Mutating a nanobody against a Roadblock/LC7 domain protein

A glutamate on a beta strand, its negative charge set among leucine, valine and methionine side chains, marked this site on a Roadblock/LC7 domain-containing protein from a Chloroflexota bacterium. The binder was a 117-residue nanobody, numbered here sequentially rather than by an antibody scheme. All structures and binding outcomes were computer predictions, not measurements.

Target: MSSLSERTSLAARVVERPRELQEVALIMVDGTEIRGMLHRAHGSRTLDFLNRQSEAFVAMTDALVFRGQSSENVSFIAVNKAHIVRVVEAADAE

Starting nanobody: DVQLVESGGGVVQPGGSLRLSCVASGYTGRFSSMGWYRQAPGKEREKVAHIYSNGDTSYADSAKGRFTISRDESKNTVYLQMNSLRPEDTAAYYCRAFSFLTFTVYWGQGTLVTVSS

Each trial was built on the best design so far, called the baseline, and compared with it. Mutations always refer to the nanobody.

The first trial, R96I, replaced a CDR3 arginine that formed a salt bridge with the target's Glu23. With this mutation, the binder was predicted to bind far worse. No reliable pose emerged, probably because isoleucine offered the carboxylate neither charge nor hydrogen bonds.

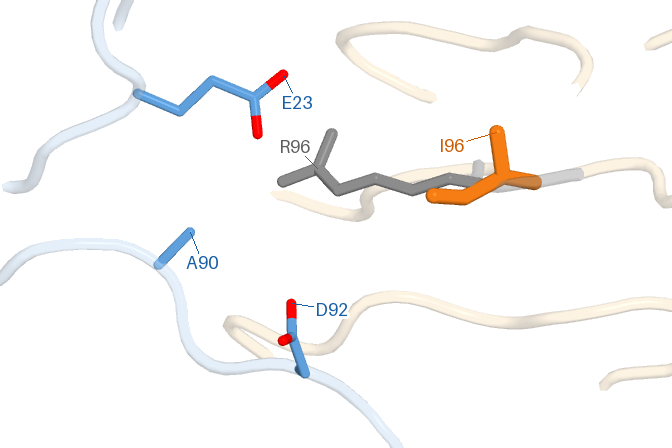
R96I near the target's Glu23, Ala90 and Asp92, with the old side chain gray, the new one orange and target residues blue. Throughout, dashed lines are the polar contacts of just the one model drawn; a bond that most other predictions lack is treated as absent in the text.

F98H and L101Y came together in CDR3. Phe98 had rested on the target's Glu23 and Ala90, while Leu101 touched its Leu64 and made a backbone hydrogen bond to its Arg35. Under the pair, predicted affinity fell steeply. The binder could not be placed with confidence, and neither mutation could be blamed alone.

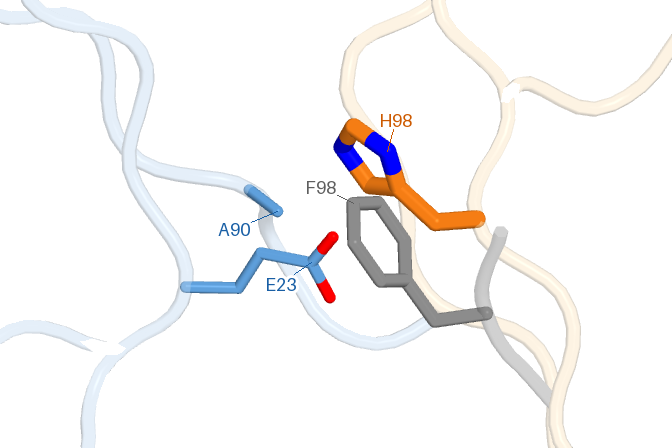
F98H beside the target's Glu23 and Ala90.

R96K put a different positive residue in place of the salt-bridging arginine. The binder with lysine was a far weaker predicted hit than the baseline. Its pose was also uncertain. Charge alone seemed insufficient, and the target's Glu23 may have needed arginine's reach and flat, hydrogen-bonding guanidinium group.

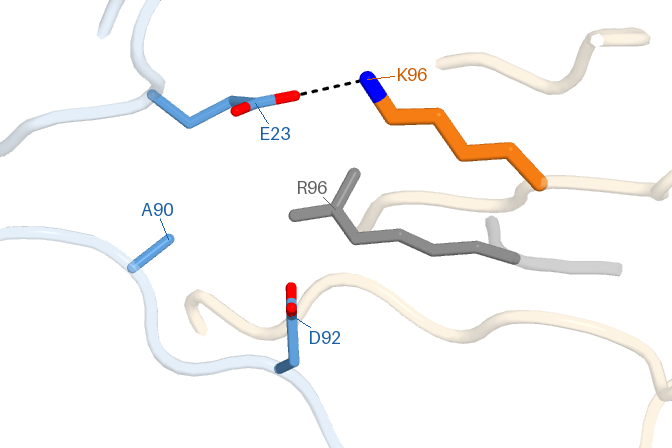
R96K with the target's Glu23, Ala90 and Asp92.

V105L lengthened a CDR3 side chain lying against the target's Ala90 and Ala91. With leucine there, the binder was expected to bind worse. No dependable complex was found, but valine's compact, branched shape may have better suited an extended chain alongside this target loop.

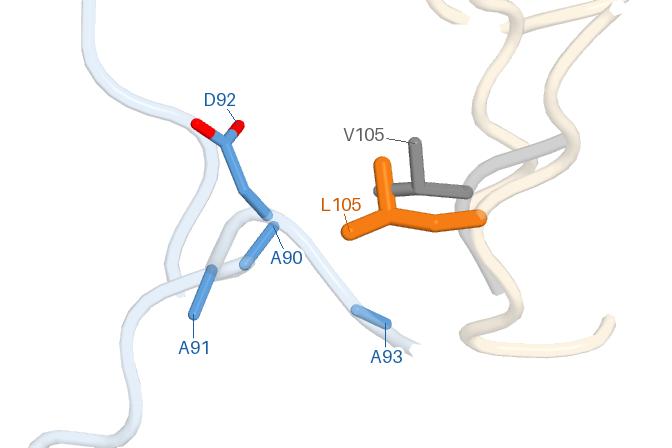
V105L alongside target residues Ala90 to Ala93.

F100S removed a CDR3 ring that contacted the target's Glu23, Arg35, Gly36 and Met37, at a position whose backbone hydrogen-bonded to Arg35. Under this mutation, computed affinity went up, making it the new baseline. Serine kept the backbone bond and touched the target's Leu64. The binder's Phe98 gained contact with Met37, although its Ser33 lost a hydrogen bond to Glu23. The large ring had perhaps hindered the loop from settling.

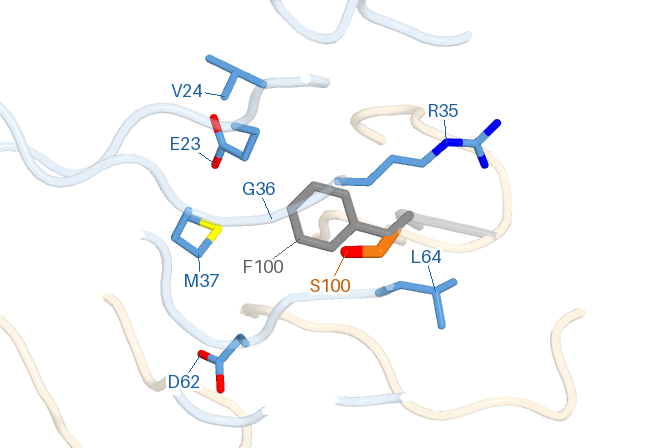
F100S among the target's Glu23, Arg35, Gly36, Met37 and Leu64.

Y106S shortened a CDR3 residue that leaned on the target's Ala93. The binder with this serine was a weaker predicted hit than the baseline. Serine only grazed Ala93, and the binder's Thr104 lost it. The binder's Val105 gained contact with the target's Asp92 but lost its backbone pairing with Ala91, and Trp107 lost its hydrogen bond to Asp92. The tyrosine probably steadied this whole stretch.

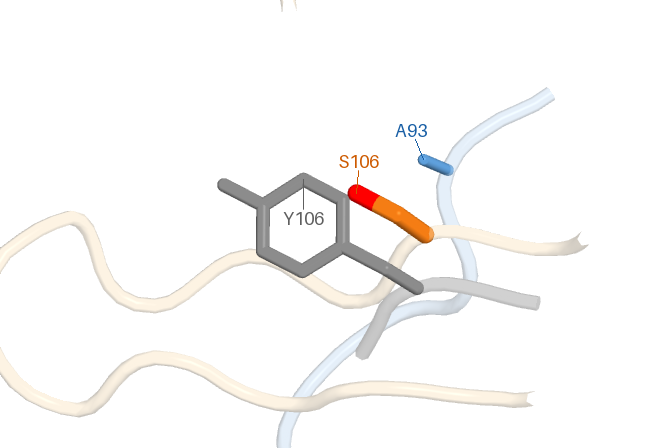
Y106S next to the target's Ala93.

R96Q and F98T changed both the partner of the target's Glu23 and the ring covering its Glu23, Met37 and Ala90. With both made, the binder was predicted to bind far worse. No trustworthy pose resulted. The loss fitted earlier results for Arg96, though the two effects could not be separated.

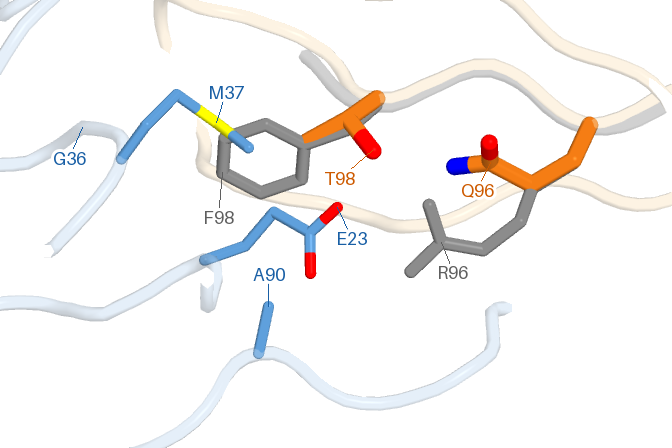
F98T and R96Q near the target's Glu23, Met37 and Ala90, with the variant laid onto the earlier design's pose.

F103Y added a hydroxyl to a CDR3 ring nestled among the target's Val24, Ala25, Arg35, Val88, Glu89 and Ala90. Under this mutation, predicted affinity dropped sharply. Tyrosine lost Glu89 but hydrogen-bonded to the backbone of Ala25, Val88 and Ala90, and the binder's Ser33 regained Glu23. These contacts did not explain the drop. Possibly burying a hydroxyl in this snug, largely nonpolar spot cost more than the bonds repaid.

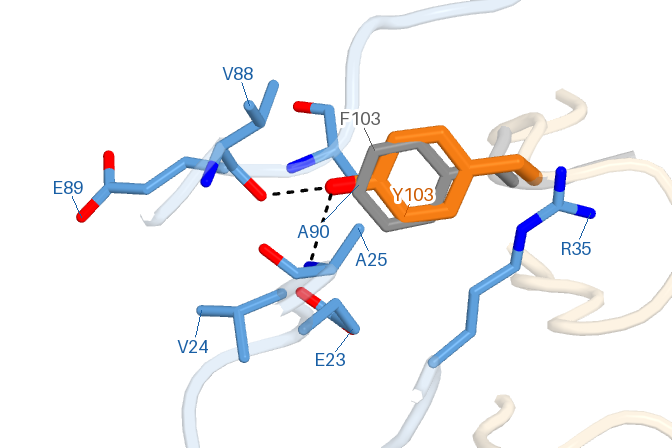
F103Y among the target's Val24, Ala25, Arg35, Val88, Glu89 and Ala90.

L101I rebranched the side chain touching the target's Leu64, where the binder's backbone also bonded to Arg35. The binder with isoleucine was a comparable predicted hit, and the baseline stayed. The Leu64 contact vanished while the hydrogen bond survived, suggesting that the backbone mattered more here.

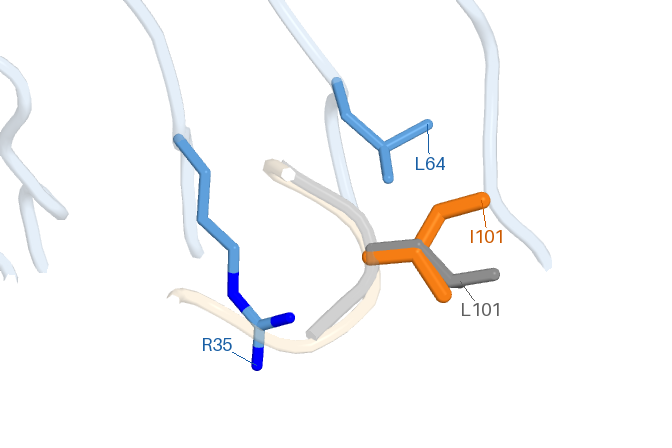
L101I by the target's Arg35 and Leu64.

N54R and S100E were tried together. Asn54, in CDR2, had only brushed the target's Asp62, while Ser100 bonded to Arg35 and touched Leu64. With both mutations, the binder was expected to bind better, and both were carried forward. Arg54 lay against the target's Thr61 and Asp62, with a backbone hydrogen bond to the latter. Glu100 kept serine's contacts and also rested on Arg35, whose positive charge may have suited it. The binder's Ser33 again bonded to Glu23.

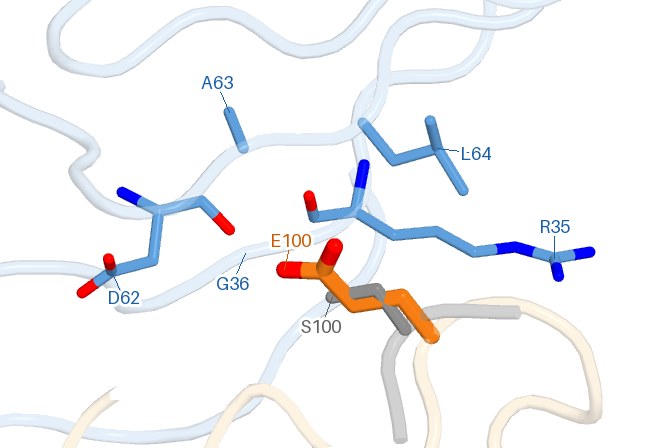
S100E near the target's Arg35, Asp62 and Leu64.

R54N reverted the arginine contacting the target's Thr61 and Asp62, leaving Glu100 in place. Under this reversion, computed affinity held about steady, so the baseline retained Arg54. Asparagine lost Thr61 but still touched Asp62 and made the backbone bond. The preceding gain therefore probably came mostly from Glu100.

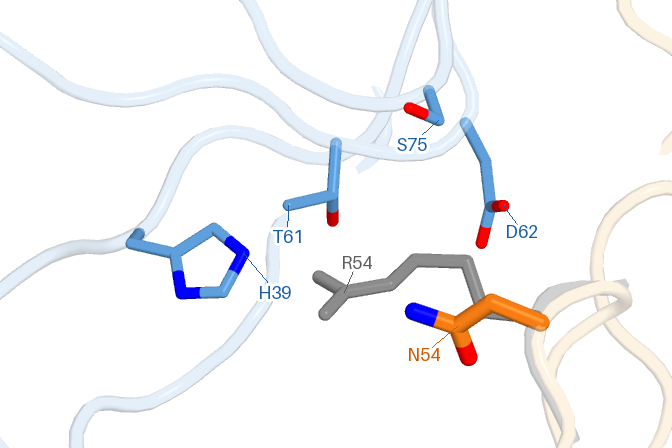
R54N with the target's Thr61, Asp62 and Ser75.

F98L substituted an aliphatic side chain for the ring on the target's Glu23, Met37 and Ala90. The binder with leucine was a far weaker predicted hit than the baseline. Leucine scarcely reached Glu23, Arg35 and Ala90, and the pose shifted. The binder's Tyr52 left the target's Leu21 and Met37 for Arg35, and Ser33 lost Glu23. New bonds from the binder's Ser32 to Arg35 and Lys47 to Asp62 did not compensate. The broad phenyl ring apparently held the binder in register.

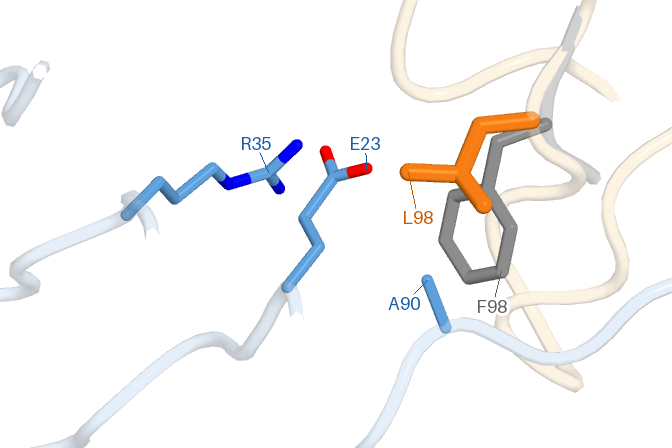
F98L near the target's Glu23, Arg35 and Ala90, with the old binder laid onto the new pose.

E100P replaced the glutamate that lay on the target's Arg35 and Leu64 and bonded to Arg35 through its backbone. With proline, the binder was predicted to bind better, and this became the baseline. Those contacts all remained. The binder's Ser32, in CDR1, gained the target's Met37 and a hydrogen bond to the Asp62 backbone, while the backbone of Ser53 also bonded to Asp62. The binder's Ser33 lost Glu23, and Val105 lost its packing against Ala91. Proline may have stiffened CDR3 in a suitable shape, so a negative charge seemed unnecessary.

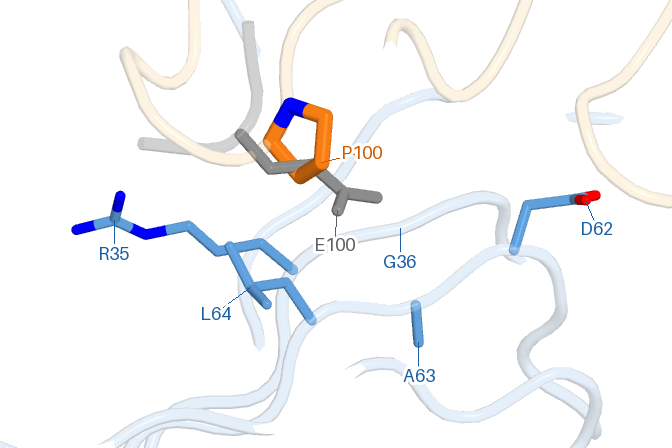
E100P beside the target's Arg35, Asp62 and Leu64.

S32H and P100E altered the serine contacting the target's Met37 and Asp62 and the proline on its Arg35 and Leu64. Under the pair, predicted affinity fell a long way. His32 hardly met Met37 or Asp62. The binder's Ser53 and Arg54 lost their backbone bonds to Asp62, and Phe98 lost Gly36, although Glu100 added a bond to the Leu64 backbone and Ser33 and Val105 recovered their contacts. The fall exceeded the earlier gap between glutamate and proline, hinting that histidine was also a poor fit.

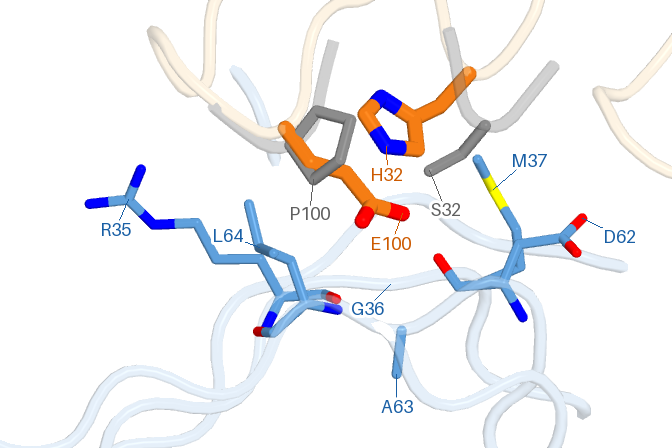
P100E and S32H near the target's Arg35, Met37, Asp62 and Leu64.

P100H and F103Y changed the proline against the target's Arg35 and Leu64 and the ring beside its Val24, Ala25 and Val88. The binder with both was a far weaker predicted hit than the baseline. Its placement was unreliable. F103Y had already been costly alone, so histidine's share remained unknown.

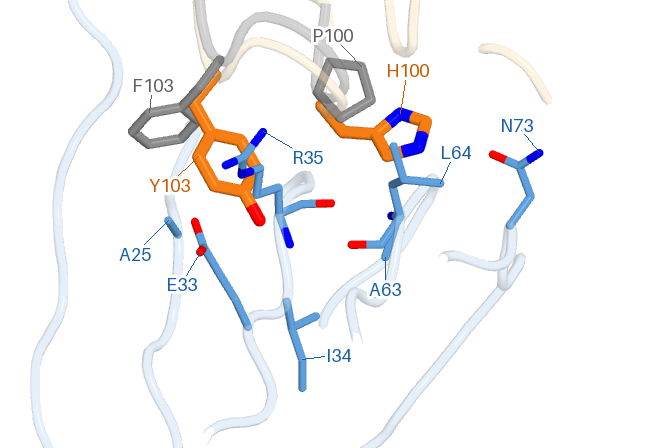
F103Y and P100H near the target's Ala25, Arg35 and Leu64, with the variant laid onto the earlier design's pose.

P100Y put an aromatic side chain in place of the same proline. With this mutation, the binder was expected to bind far worse. Tyrosine kept the backbone bond to the target's Arg35, touched Asp62 and Leu64, and hydrogen-bonded to Asn73. The binder's Ser33 regained Glu23, but Ser32 lost Met37 and Asp62, and Arg54 lost its backbone bond to Asp62. The bulky ring probably crowded CDR1 and CDR2 away.

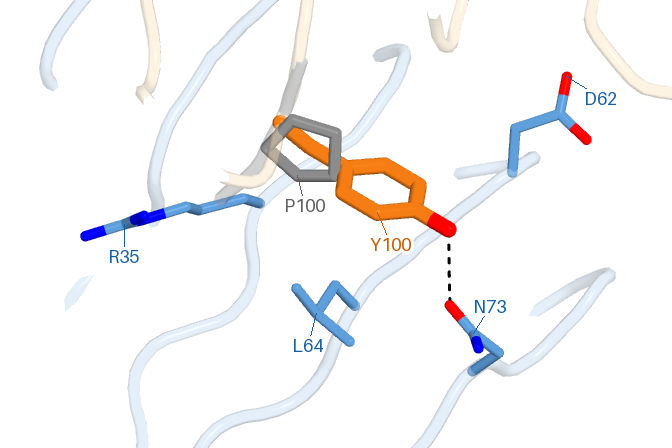
P100Y among the target's Arg35, Asp62, Leu64 and Asn73.

The best design overall was the one reached with E100P, differing from the start by N54R and F100P. It was predicted to bind far better than the starting nanobody, with a confidently modelled interface.

Final nanobody: DVQLVESGGGVVQPGGSLRLSCVASGYTGRFSSMGWYRQAPGKEREKVAHIYSRGDTSYADSAKGRFTISRDESKNTVYLQMNSLRPEDTAAYYCRAFSPLTFTVYWGQGTLVTVSS

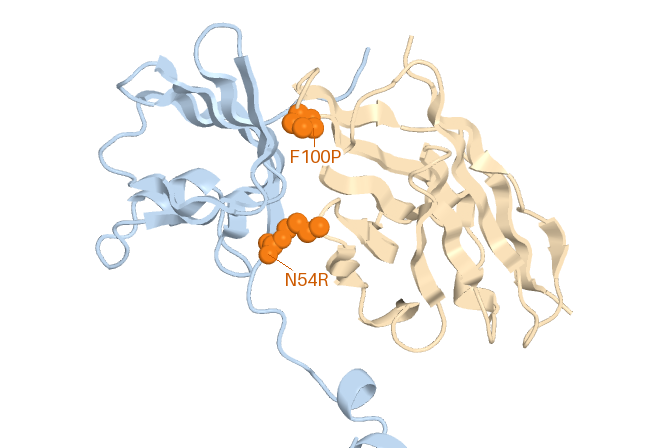
The whole final complex, with the target pale blue, the binder pale orange and side chains that differ from the start as orange spheres.

For this target, the predictions favored an interface carried mainly by CDR3: Arg96 paired with the target's Glu23, Phe98 spread over Met37 and Ala90, and Phe103 set among Val24, Ala25 and Val88. They favored a non-aromatic residue at binder position 100, proline best of those tried, with the backbone at 100 and 101 bonded to the target's Arg35. The binder's Val105 and Tyr106 suited the loop from Ala90 to Ala93, and a small Ser32 appeared to suit Met37 and Asp62. Position 54 accepted asparagine or arginine, and 101 leucine or isoleucine. The predictions argued against replacing Arg96, even with lysine, shrinking Phe98 or Tyr106, lengthening Val105, adding a hydroxyl to Phe103, or placing a bulky aromatic ring at 100, even when a change brought new hydrogen bonds.